How does an antibody grip a surface where acidic side chains, small polar groups and exposed backbone lie among a few hydrophobic ones? Each polar group it covers gives up water and needs a partner in return. That is the problem posed by a patch of strands and loops on a bacterial MOSC domain-containing protein.

Target sequence: MSGTITNIFIKSAVGGAMQPVNLAQALANKGLEGDANIGKRRRQVLLIEHETITEWGLAPGTVRENVTVRNLALAGLPEGTRLQVGSAVLEVTGDCAPCEFMDQLAAGLRAKSAGRRGTLCRVVTGGTFAIGELVGLAASVAAAG

Starting antibody Fv: VH: QVQLQESGPGLVKPSETLSLTCTVSGFSVSSYRLHWVRQAPGKGLEWLGVILRSEVTHYNTPFTSRLTISVDTSKNQFSLKLSSVTAADTAVYYCARSVRHALDHWGQGTLVTVSS VL: EIVLTQSPDFQSVTPKEKVTITCRASQSVGSKLHWYQQKPDQSPKLLIKHATTLESGIPSRFSGSGSGTDFTLTINSLEAEDAATYYCQQYNNFPLTFGQGTKLEIK

This is the structural model for those sequences.
Amino acid sequence: MSGTITNIFIKSAVGGAMQPVNLAQALANKGLEGDANIGKRRRQVLLIEHETITEWGLAPGTVRENVTVRNLALAGLPEGTRLQVGSAVLEVTGDCAPCEFMDQLAAGLRAKSAGRRGTLCRVVTGGTFAIGELVGLAASVAAAG
Amino acid sequence: QVQLQESGPGLVKPSETLSLTCTVSGFSVSSYRLHWVRQAPGKGLEWLGVILRSEVTHYNTPFTSRLTISVDTSKNQFSLKLSSVTAADTAVYYCARSVRHALDHWGQGTLVTVSS
Amino acid sequence: EIVLTQSPDFQSVTPKEKVTITCRASQSVGSKLHWYQQKPDQSPKLLIKHATTLESGIPSRFSGSGSGTDFTLTINSLEAEDAATYYCQQYNNFPLTFGQGTKLEIK
């Protein structure tokens, strides 16, 4: 089963606002070119389901995700799972743990979002991806050119 | 051998629809991002748009209301339709494929003249 | 929309000389910039990817450098066959955009 990218966000500075873009480049072992998280080991790209954001009554980008995905279950994927994202390959490194930022968005959201606050990945194979491109388990989605 | 070839009418009347087809060989249209680019006589390159593997399109801003890019997997072709043309749409039209939005293979181009 | 401005518009050059063409972006594109060569009556040809990576089959006299807003294409010993128009293209965001072109002519 494959999903589709609905939104992409780049954080241009630490502590800064997420900037919406329609095209991104992933750099192997680094993250997204232009993103403030570049160079981190485990927290290079943050993905979340669009459906989860909608359930919480939030707009895409509000939880500071890099990639919002429709029609693909991400929550609960085990560490080491490989995802084809456009022409890039990402590897799941774990769940993004909710912190008090989530309660600032909505009362009780920190607790409600446990296990569903987003999926952390690292970049295994560099490539590009855009709004509308496919996302899925690496064995189930052919690389975009 | 990767090849792309544009085809279609070389003359189109103002207000009508310009329609071109790109026939490809050596790769599947379903496997690559596919682009149209044009070049008015004596001018530079102008990117028109792309169709992604999901068939979602992104168009250059001036063309969002007039341009349609589509793919026909069964014929290994993709196409361009540009409605309501004027003399300003006279150009050589190129189809191309890309990897990381680097247009690594281009068709030879076809001149379309918009004239009464 | 990201505007790319090339310099110079035209240059008359002598074989064996070093030639430098610049491309300036209206906002940072990181290293997300490609270079193309277009000879008279031909389709464009990809030369340089991602600011610095030479495309397979392109002679080593061509090189690219720069990041952010300022980029350079260098031809380190011009050959007559290099007479062409050169374009930069960014892929930082859609729409993809080209520079206006730099035409090289042989003296």
């Amino acid at each position: 089963m494959s999903g589709t990218i609905t939104n992409i966000f780049i954080k241009s500075a630490v502590g800064g606002a997420m900037q919406p873009v329609n095209l991104a480049q992933a750099l192997a072992n680094k993250g997204l070119e232009g993103d403030a998280n570049i160079g981190k080991r485990r927290r290079q790209v943050l993905l979340i389901e669009h459906e989860t954001i909608t359930e919480w009554g939030l707009a895409p980008g509000t939880v500071r995700e890099n990639v919002t995905v429709r029609n693909l279950a991400l929550a609960g994927l085990p560490e080491g799972t490989r995802l084809q994202v456009g022409s890039a390959v990402l590897e799941v490194t774990g769940d993004c743990a909710p912190c008090e930022f989530m309660d600032q968005l909505a009362a009780g959201l920190r607790a409600k979002s446990a296990g569903r606050r987003g999926t952390l990945c690292r970049v295994v194979t560099g490539g590009t991806f855009a709004i509308g491109e496919l996302v899925g388990l690496a064995a189930s989605v052919a690389a975009a050119g | 051998q990767v090849q792309l070839q544009e085809s279609g009418p070389g003359l189109v009347k103002p207000s009508e629809t310009l329609s071109l087809t790109c026939t490809v060989s050596g790769f599947s249209v379903s496997s690559y991002r596919l682009h149209w680019v044009r070049q008015a006589p004596g001018k530079g390159l102008e990117w028109l748009g792309v169709i992604l593997r999901s068939e979602v399109t992104h168009y250059n801003t001036p063309f969002t209301s007039r341009l349609t890019i589509s793919v026909d997997t069964s014929k290994n072709q993709f196409s361009l339709k540009l409605s309501s043309v004027t003399a300003a749409d006279t150009a050589v039209y190129y189809c191309a494929r890309s990897v990381r939005h680097a247009l690594d293979h281009w068709g030879q181009g076809t001149l379309v003249t918009v004239s009464s | 929309e990201i505007v790319l401005t090339q310099s110079p518009d035209f240059q008359s050059v002598t074989p064996k000389e070093k030639v430098t063409i610049t491309c300036r972006a209206s906002q940072s594109v990181g290293s997300k910039l490609h270079w193309y060569q277009q000879k008279p009556d031909q389709s464009p040809k990809l030369l340089i990817k991602h600011a610095t990576t030479l495309e397979s089959g392109i002679p080593s006299r061509f090189s690219g450098s720069g990041s952010g807003t300022d980029f350079t294409l260098t031809i380190n010993s011009l050959e007559a066959e290099d007479a062409a128009t050169y374009y930069c293209q960014q892929y930082n965001n859609f729409p993809l955009t080209f520079g206006q072109g730099t035409k090289l002519e042989i003296k």

HC and LC mark the binder's heavy and light chains, and residues are numbered sequentially along each chain. All structures and outcomes here are computed estimates of the interface, untested by experiment.

## HC Leu52Pro

HC Leu52, in CDR-H2, rests against target Glu133. What happens if proline takes its place?

The substitution is predicted to be severely damaging, and the starting design remains the running best. No reliable binding pose emerges, perhaps because proline restricts the backbone of a loop that makes several contacts.

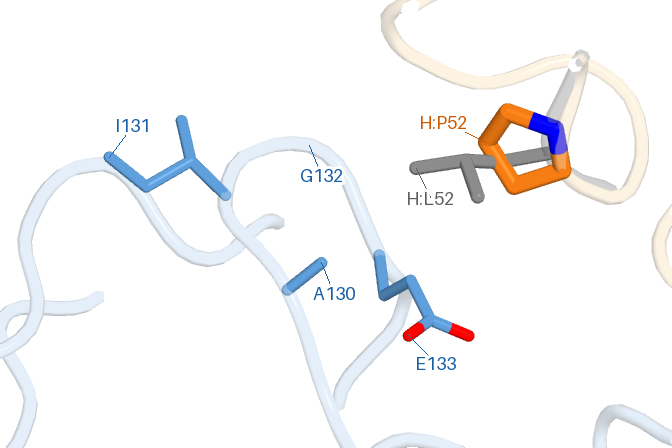
HC Leu52Pro is overlaid on the earlier pose near target Gly132 and Glu133, with the old side chain gray, the new one orange and target residues blue. These views use one predicted model apiece and draw its polar contacts as dashes; the text follows the consensus of the predictions, so the two can differ.

## LC Tyr91Leu

In CDR-L3, LC Tyr91 hydrogen-bonds to target Gln25 and lies against both it and Thr128. Can leucine stand in?

Leucine is predicted to be tolerated, but brings no gain and is not kept. It only grazes target Leu23, Gln25 and Thr128. A new hydrogen bond from LC Ser31 to target Glu33 may offset the loss.

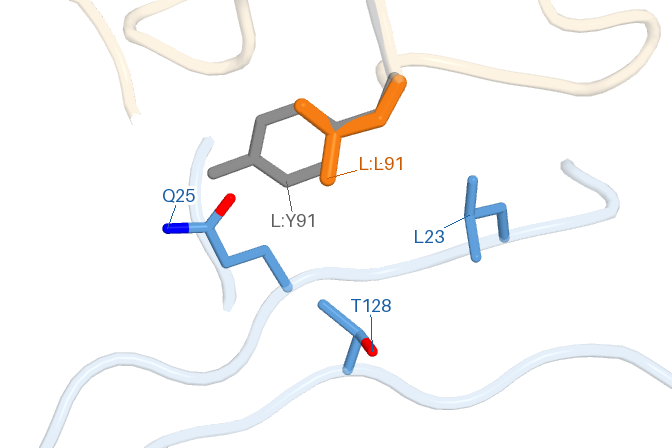
LC Tyr91Leu is shown with target Leu23, Gln25 and Thr128.

## HC Arg33Gln

HC Arg33, in CDR-H1, forms a salt bridge with target Glu133 and hydrogen-bonds to the Thr128 side chain and the backbones of Thr128 and Gly145. Would a neutral hydrogen-bond donor serve?

Glutamine is predicted to be highly damaging, so arginine stays. The variant cannot be placed on the target with confidence, which suggests that arginine's charge and reach help anchor the complex.

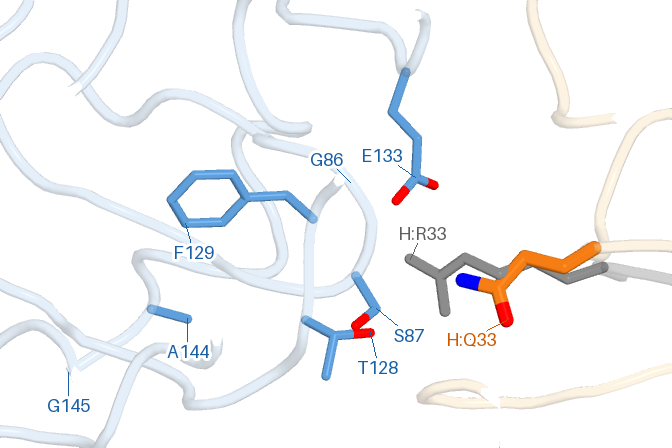
HC Arg33Gln appears near target Thr128, Glu133 and Gly145.

## HC Arg100Asp

In CDR-H3, HC Arg100 hydrogen-bonds to the backbone of target Gly126 and leans on Thr128. What follows from shortening it and reversing its charge?

This step is predicted to be strongly advantageous and becomes the running best. Aspartate hydrogen-bonds to target Ser87 and to both the side chain and backbone of Thr128, while fitting against Gly127 and Thr128. This cluster of donors probably suits a compact acceptor better than arginine, itself a donor.

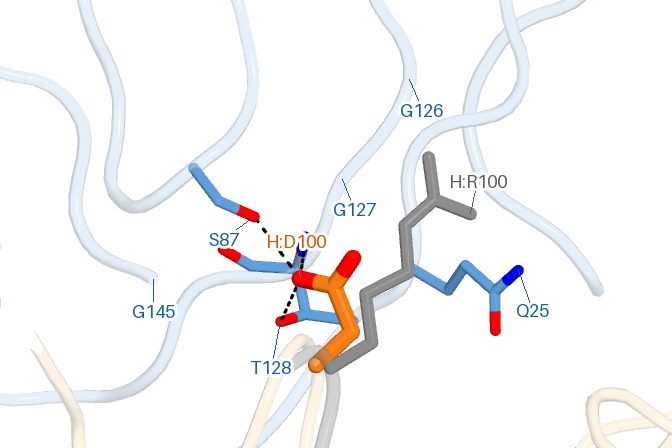
HC Arg100Asp is drawn with target Ser87, Gly126, Gly127 and Thr128.

## HC Arg33Asn

With that aspartate in place, can asparagine take over the bonds from HC Arg33 to target Thr128, Glu133 and Gly145?

The prediction is that this is severely damaging, and it is dropped. Asparagine makes no lasting contact, while HC Ser31 loses its backbone bond to target Gly145 and HC Arg53 leaves target Ala142. Both amides apparently lack the length and charge needed here.

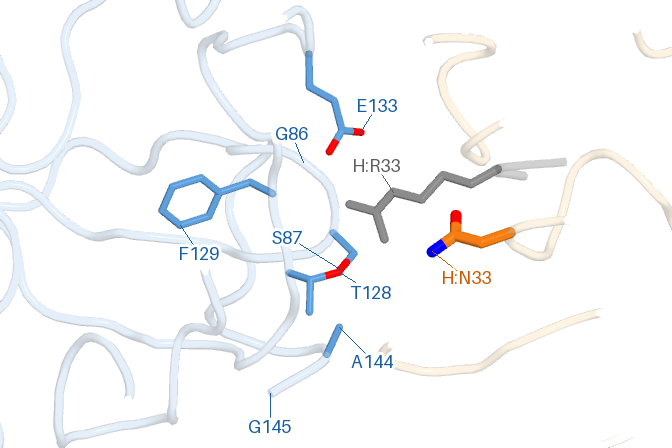
HC Arg33Asn is shown near target Thr128, Glu133 and Gly145.

## LC Ser31Asp

LC Ser31, in CDR-L1, hydrogen-bonds to target Glu33 through its own backbone. Does the side chain matter, then?

It can: aspartate is predicted to be damaging, and serine stays. The new residue loses that bond and merely brushes target Gln25. LC Lys32 gains a salt bridge to target Glu33, but LC Tyr91 and Asn93 lose packing. Repulsion between the two carboxylates is a plausible cause.

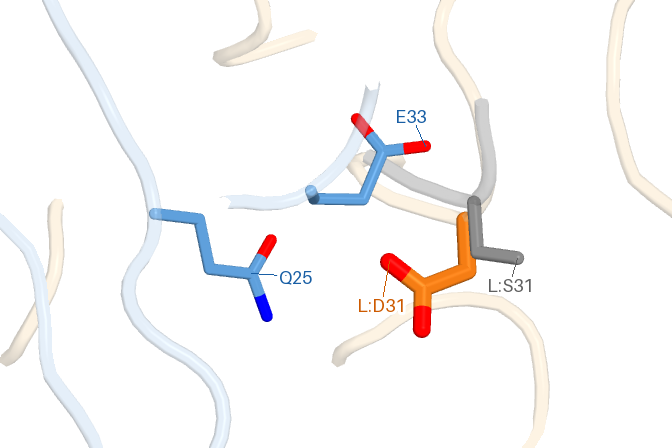
LC Ser31Asp appears with target Gln25 and Glu33.

## LC Ser31Lys

What if LC Ser31, with its backbone bond to target Glu33, takes a positive charge instead?

Lysine is predicted to be neutral in effect, leaving the running best unchanged. The backbone bond persists and no salt bridge forms, so the charge seems to go unused.

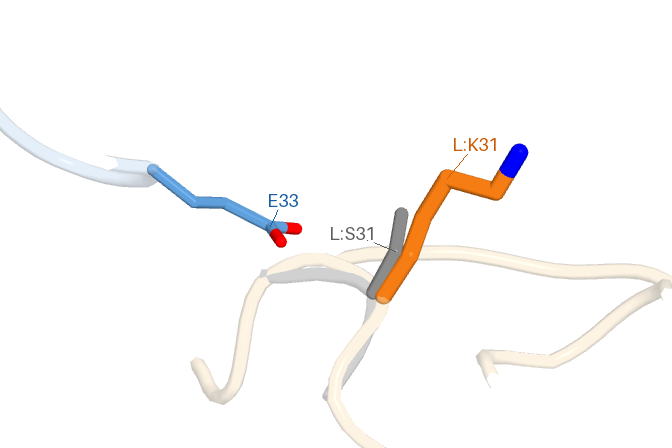
LC Ser31Lys is drawn beside target Glu33.

## LC Gly30Phe and Tyr91Thr

LC Gly30, in CDR-L1, scarcely reaches target Glu33, while LC Tyr91 bonds to and rests on target Gln25. How does the design fare if one gains a ring and the other loses one?

Together the substitutions are predicted to be damaging, and neither is kept. Phenylalanine settles on target Glu33 and Gly34, but threonine gives up Gln25 and only skims Leu23. HC Arg53 also leaves target Ala142. The losses may outweigh the new packing, though neither substitution can be blamed alone.

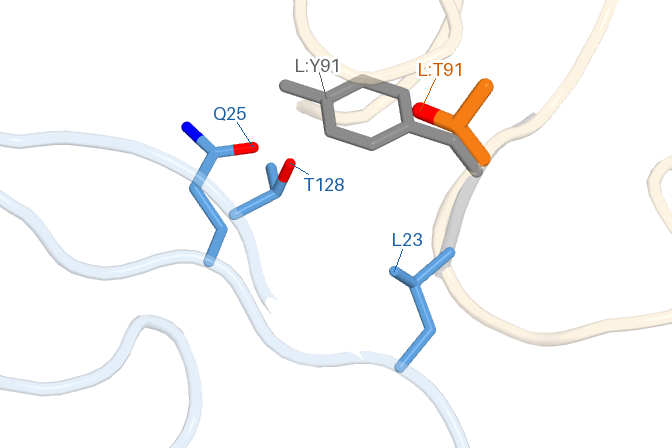
LC Tyr91Thr is shown with target Leu23, Gln25 and Thr128.

## HC Asp100Thr

HC Asp100 bonds to target Ser87 and Thr128 and fits against Gly127 and Thr128. Would another small polar residue do as well?

Threonine is predicted to be highly damaging, so aspartate is retained. It still touches target Thr128 but makes none of the hydrogen bonds, and HC Arg53 and His58 lose packing. The carboxylate, more than small size, appears to be what counts.

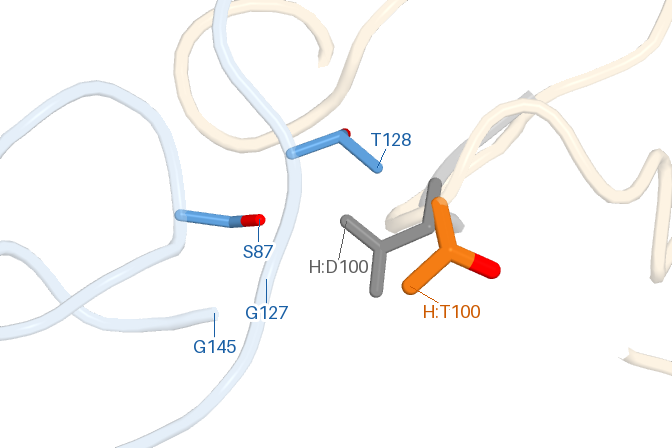
HC Asp100Thr appears among target Ser87, Gly127 and Thr128.

## HC Ser98Gln

HC Ser98, in CDR-H3, makes only glancing contact with target Gly145. What would a longer side chain do?

This step is predicted to be damaging and is set aside. Glutamine just grazes target Thr128 and Gly145. HC Asp100 trades a side-chain bond to target Thr128 for one through its own backbone and loses its packing, although HC His101 gains some. The added bulk probably unsettles the aspartate.

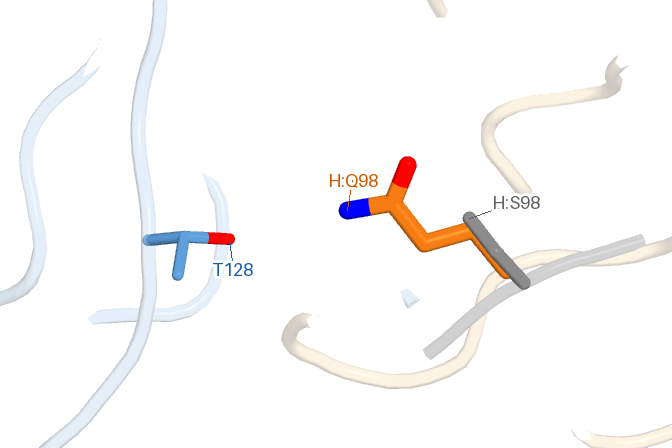
HC Ser98Gln is drawn near target Thr128.

## LC Tyr91Asp

LC Tyr91 still meets target Gln25 through packing and a hydrogen bond. Could a carboxylate partner that amide?

Aspartate is predicted to be severely damaging, with no dependable pose, and tyrosine stays. Since leucine is tolerated here, the likely trouble is losing nonpolar bulk while bringing a charge into the interface.

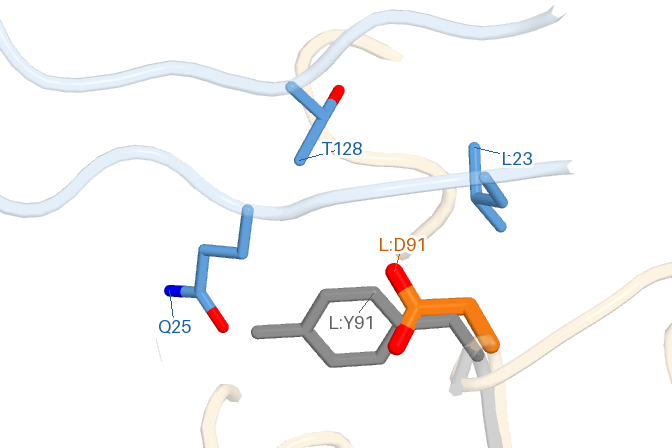
LC Tyr91Asp is shown with target Leu23, Gln25 and Thr128.

## LC Gly30Leu and Lys32Arg

In CDR-L1, LC Gly30 hardly meets target Glu33, and LC Lys32 lies against target Gln25 and Glu33. What comes of enlarging both?

The pair is predicted to be advantageous, and both enter the running best. Leucine rests on target Glu33. Arginine contacts Ala24, Gln25 and Glu33, forming a salt bridge with Glu33 and a hydrogen bond to its backbone. LC Ser31 adds a bond to the same glutamate, while HC Arg53 and LC Asn93 lose some packing. Fuller engagement of target Glu33 probably explains the joint gain.

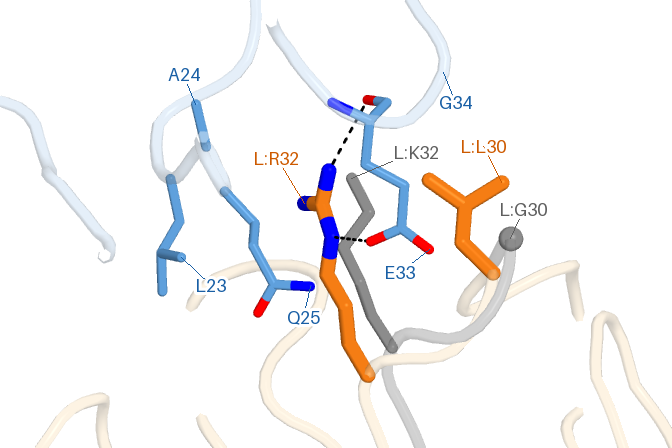
LC Gly30Leu and Lys32Arg appear with target Ala24, Gln25 and Glu33.

## HC His101Phe

HC His101, in CDR-H3, sits against target Leu23. How does a nonpolar ring compare?

Phenylalanine is predicted to be advantageous and is carried forward. It spans target Leu23 and Thr128, plausibly a better match for their methyl groups. Elsewhere, HC Leu52 reaches target Gly132 and LC Arg32 bonds to the backbone of target Leu23, but LC Arg32 leaves target Gln25 and LC Phe94 leaves target Asn22.

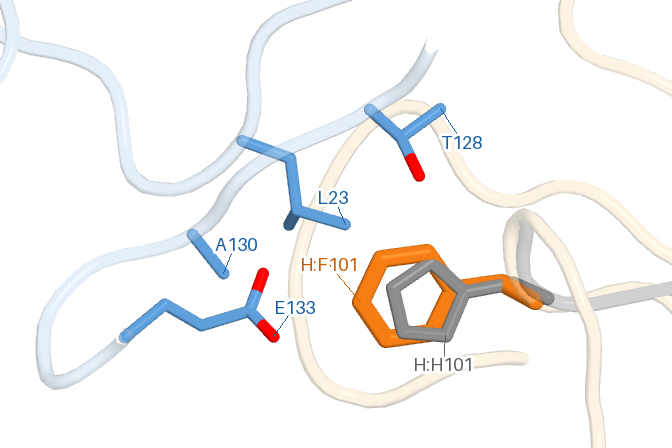
HC His101Phe is drawn with target Leu23 and Thr128.

## HC Leu52His

HC Leu52 now covers target Gly132 and Glu133. Is it worth exchanging for a side chain that can hydrogen-bond?

The exchange is predicted to be damaging, so leucine remains. Histidine does touch and bond to target Glu133, but contact with Gly132 goes, as do the bond from HC His58 to the backbone of target Ile131 and one from LC Ser31 to target Glu33. Gains elsewhere apparently fail to repay these losses.

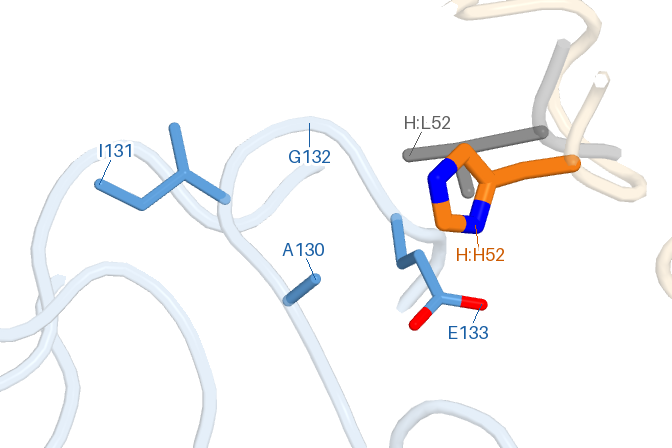
HC Leu52His is shown beside target Ile131, Gly132 and Glu133.

## LC Arg32Asn

LC Arg32 pairs with the charge of target Glu33, bonds to the backbones of Leu23 and Glu33, and rests on Ala24. How much of this can asparagine supply?

Very little: it is predicted to be highly damaging and is not kept. It only brushes target Gln25 and Glu33, and LC Tyr91 loses its hydrogen bond. Arginine's reach and charged, many-donor tip seem central here.

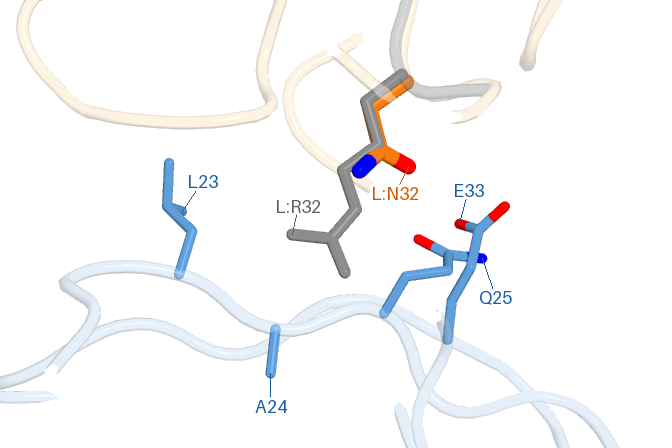
LC Arg32Asn appears with target Leu23, Ala24, Gln25 and Glu33.

## LC Ser31Arg

LC Ser31 now bonds to target Glu33 through both backbone and side chain. What would another arginine in this loop bring?

It is predicted to be tolerated without benefit, so the running best stands. Only the backbone bond survives, and new contacts from LC His50 to target Gln25 and Glu33 may compensate. As with lysine, no salt bridge forms.

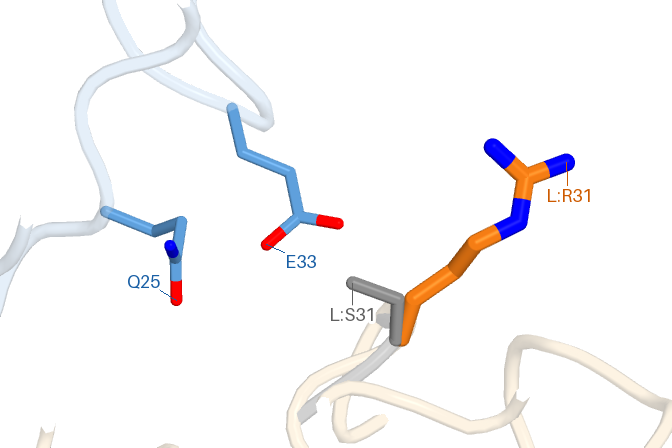
LC Ser31Arg is drawn near target Gln25 and Glu33.

## HC Phe101Ala

HC Phe101 lies across target Leu23 and Thr128. What if it is trimmed to a methyl group?

Trimming is predicted to be damaging, and phenylalanine stays. Alanine leaves target Leu23 and scarcely reaches Thr128, while CDR-L1 contacts rearrange. Lost hydrophobic cover is the likely cost.

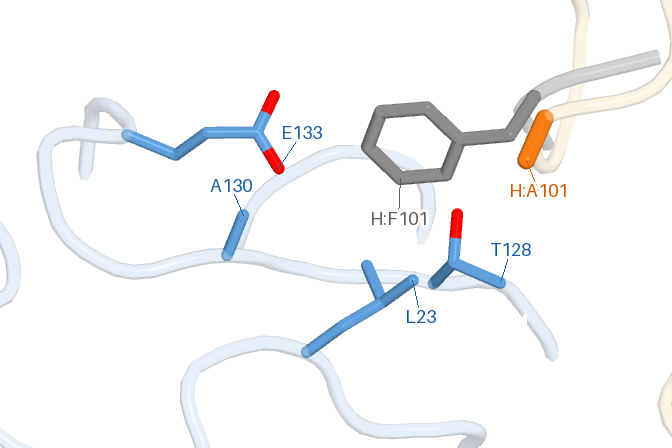
HC Phe101Ala is shown with target Leu23 and Thr128.

## What this target wants

The best design of the series carries HC Arg100Asp, HC His101Phe, LC Gly30Leu and LC Lys32Arg. Its interface is confidently modelled and predicted to be far better than that of the start.

Its sequence: VH: QVQLQESGPGLVKPSETLSLTCTVSGFSVSSYRLHWVRQAPGKGLEWLGVILRSEVTHYNTPFTSRLTISVDTSKNQFSLKLSSVTAADTAVYYCARSVDFALDHWGQGTLVTVSS VL: EIVLTQSPDFQSVTPKEKVTITCRASQSVLSRLHWYQQKPDQSPKLLIKHATTLESGIPSRFSGSGSGTDFTLTINSLEAEDAATYYCQQYNNFPLTFGQGTKLEIK

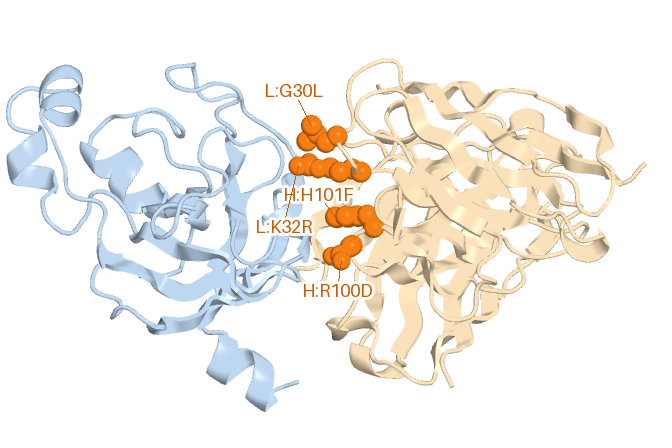
The whole final complex shows the target in pale blue and the binder in pale orange, with side chains that differ from the start as orange spheres.

The predictions favor three charged anchors: HC Arg33 for target Glu133 and Thr128, HC Asp100 for target Ser87 and Thr128, and LC Arg32 for target Glu33 and nearby backbone. Around them they favor nonpolar bulk, with HC Phe101 over target Leu23, HC Leu52 over target Gly132 and Glu133, and tyrosine or leucine at LC position 91. LC Leu30 fits too, though its own contribution is not isolated. LC position 31 accepts serine, lysine or arginine, all of which preserve its backbone bond.

They disfavor neutral replacements for the anchors, aspartate at LC positions 31 and 91, proline or histidine at HC position 52, glutamine at HC position 98 and alanine at HC position 101. On this surface, a charge is expected to help where it can reach several partners at once.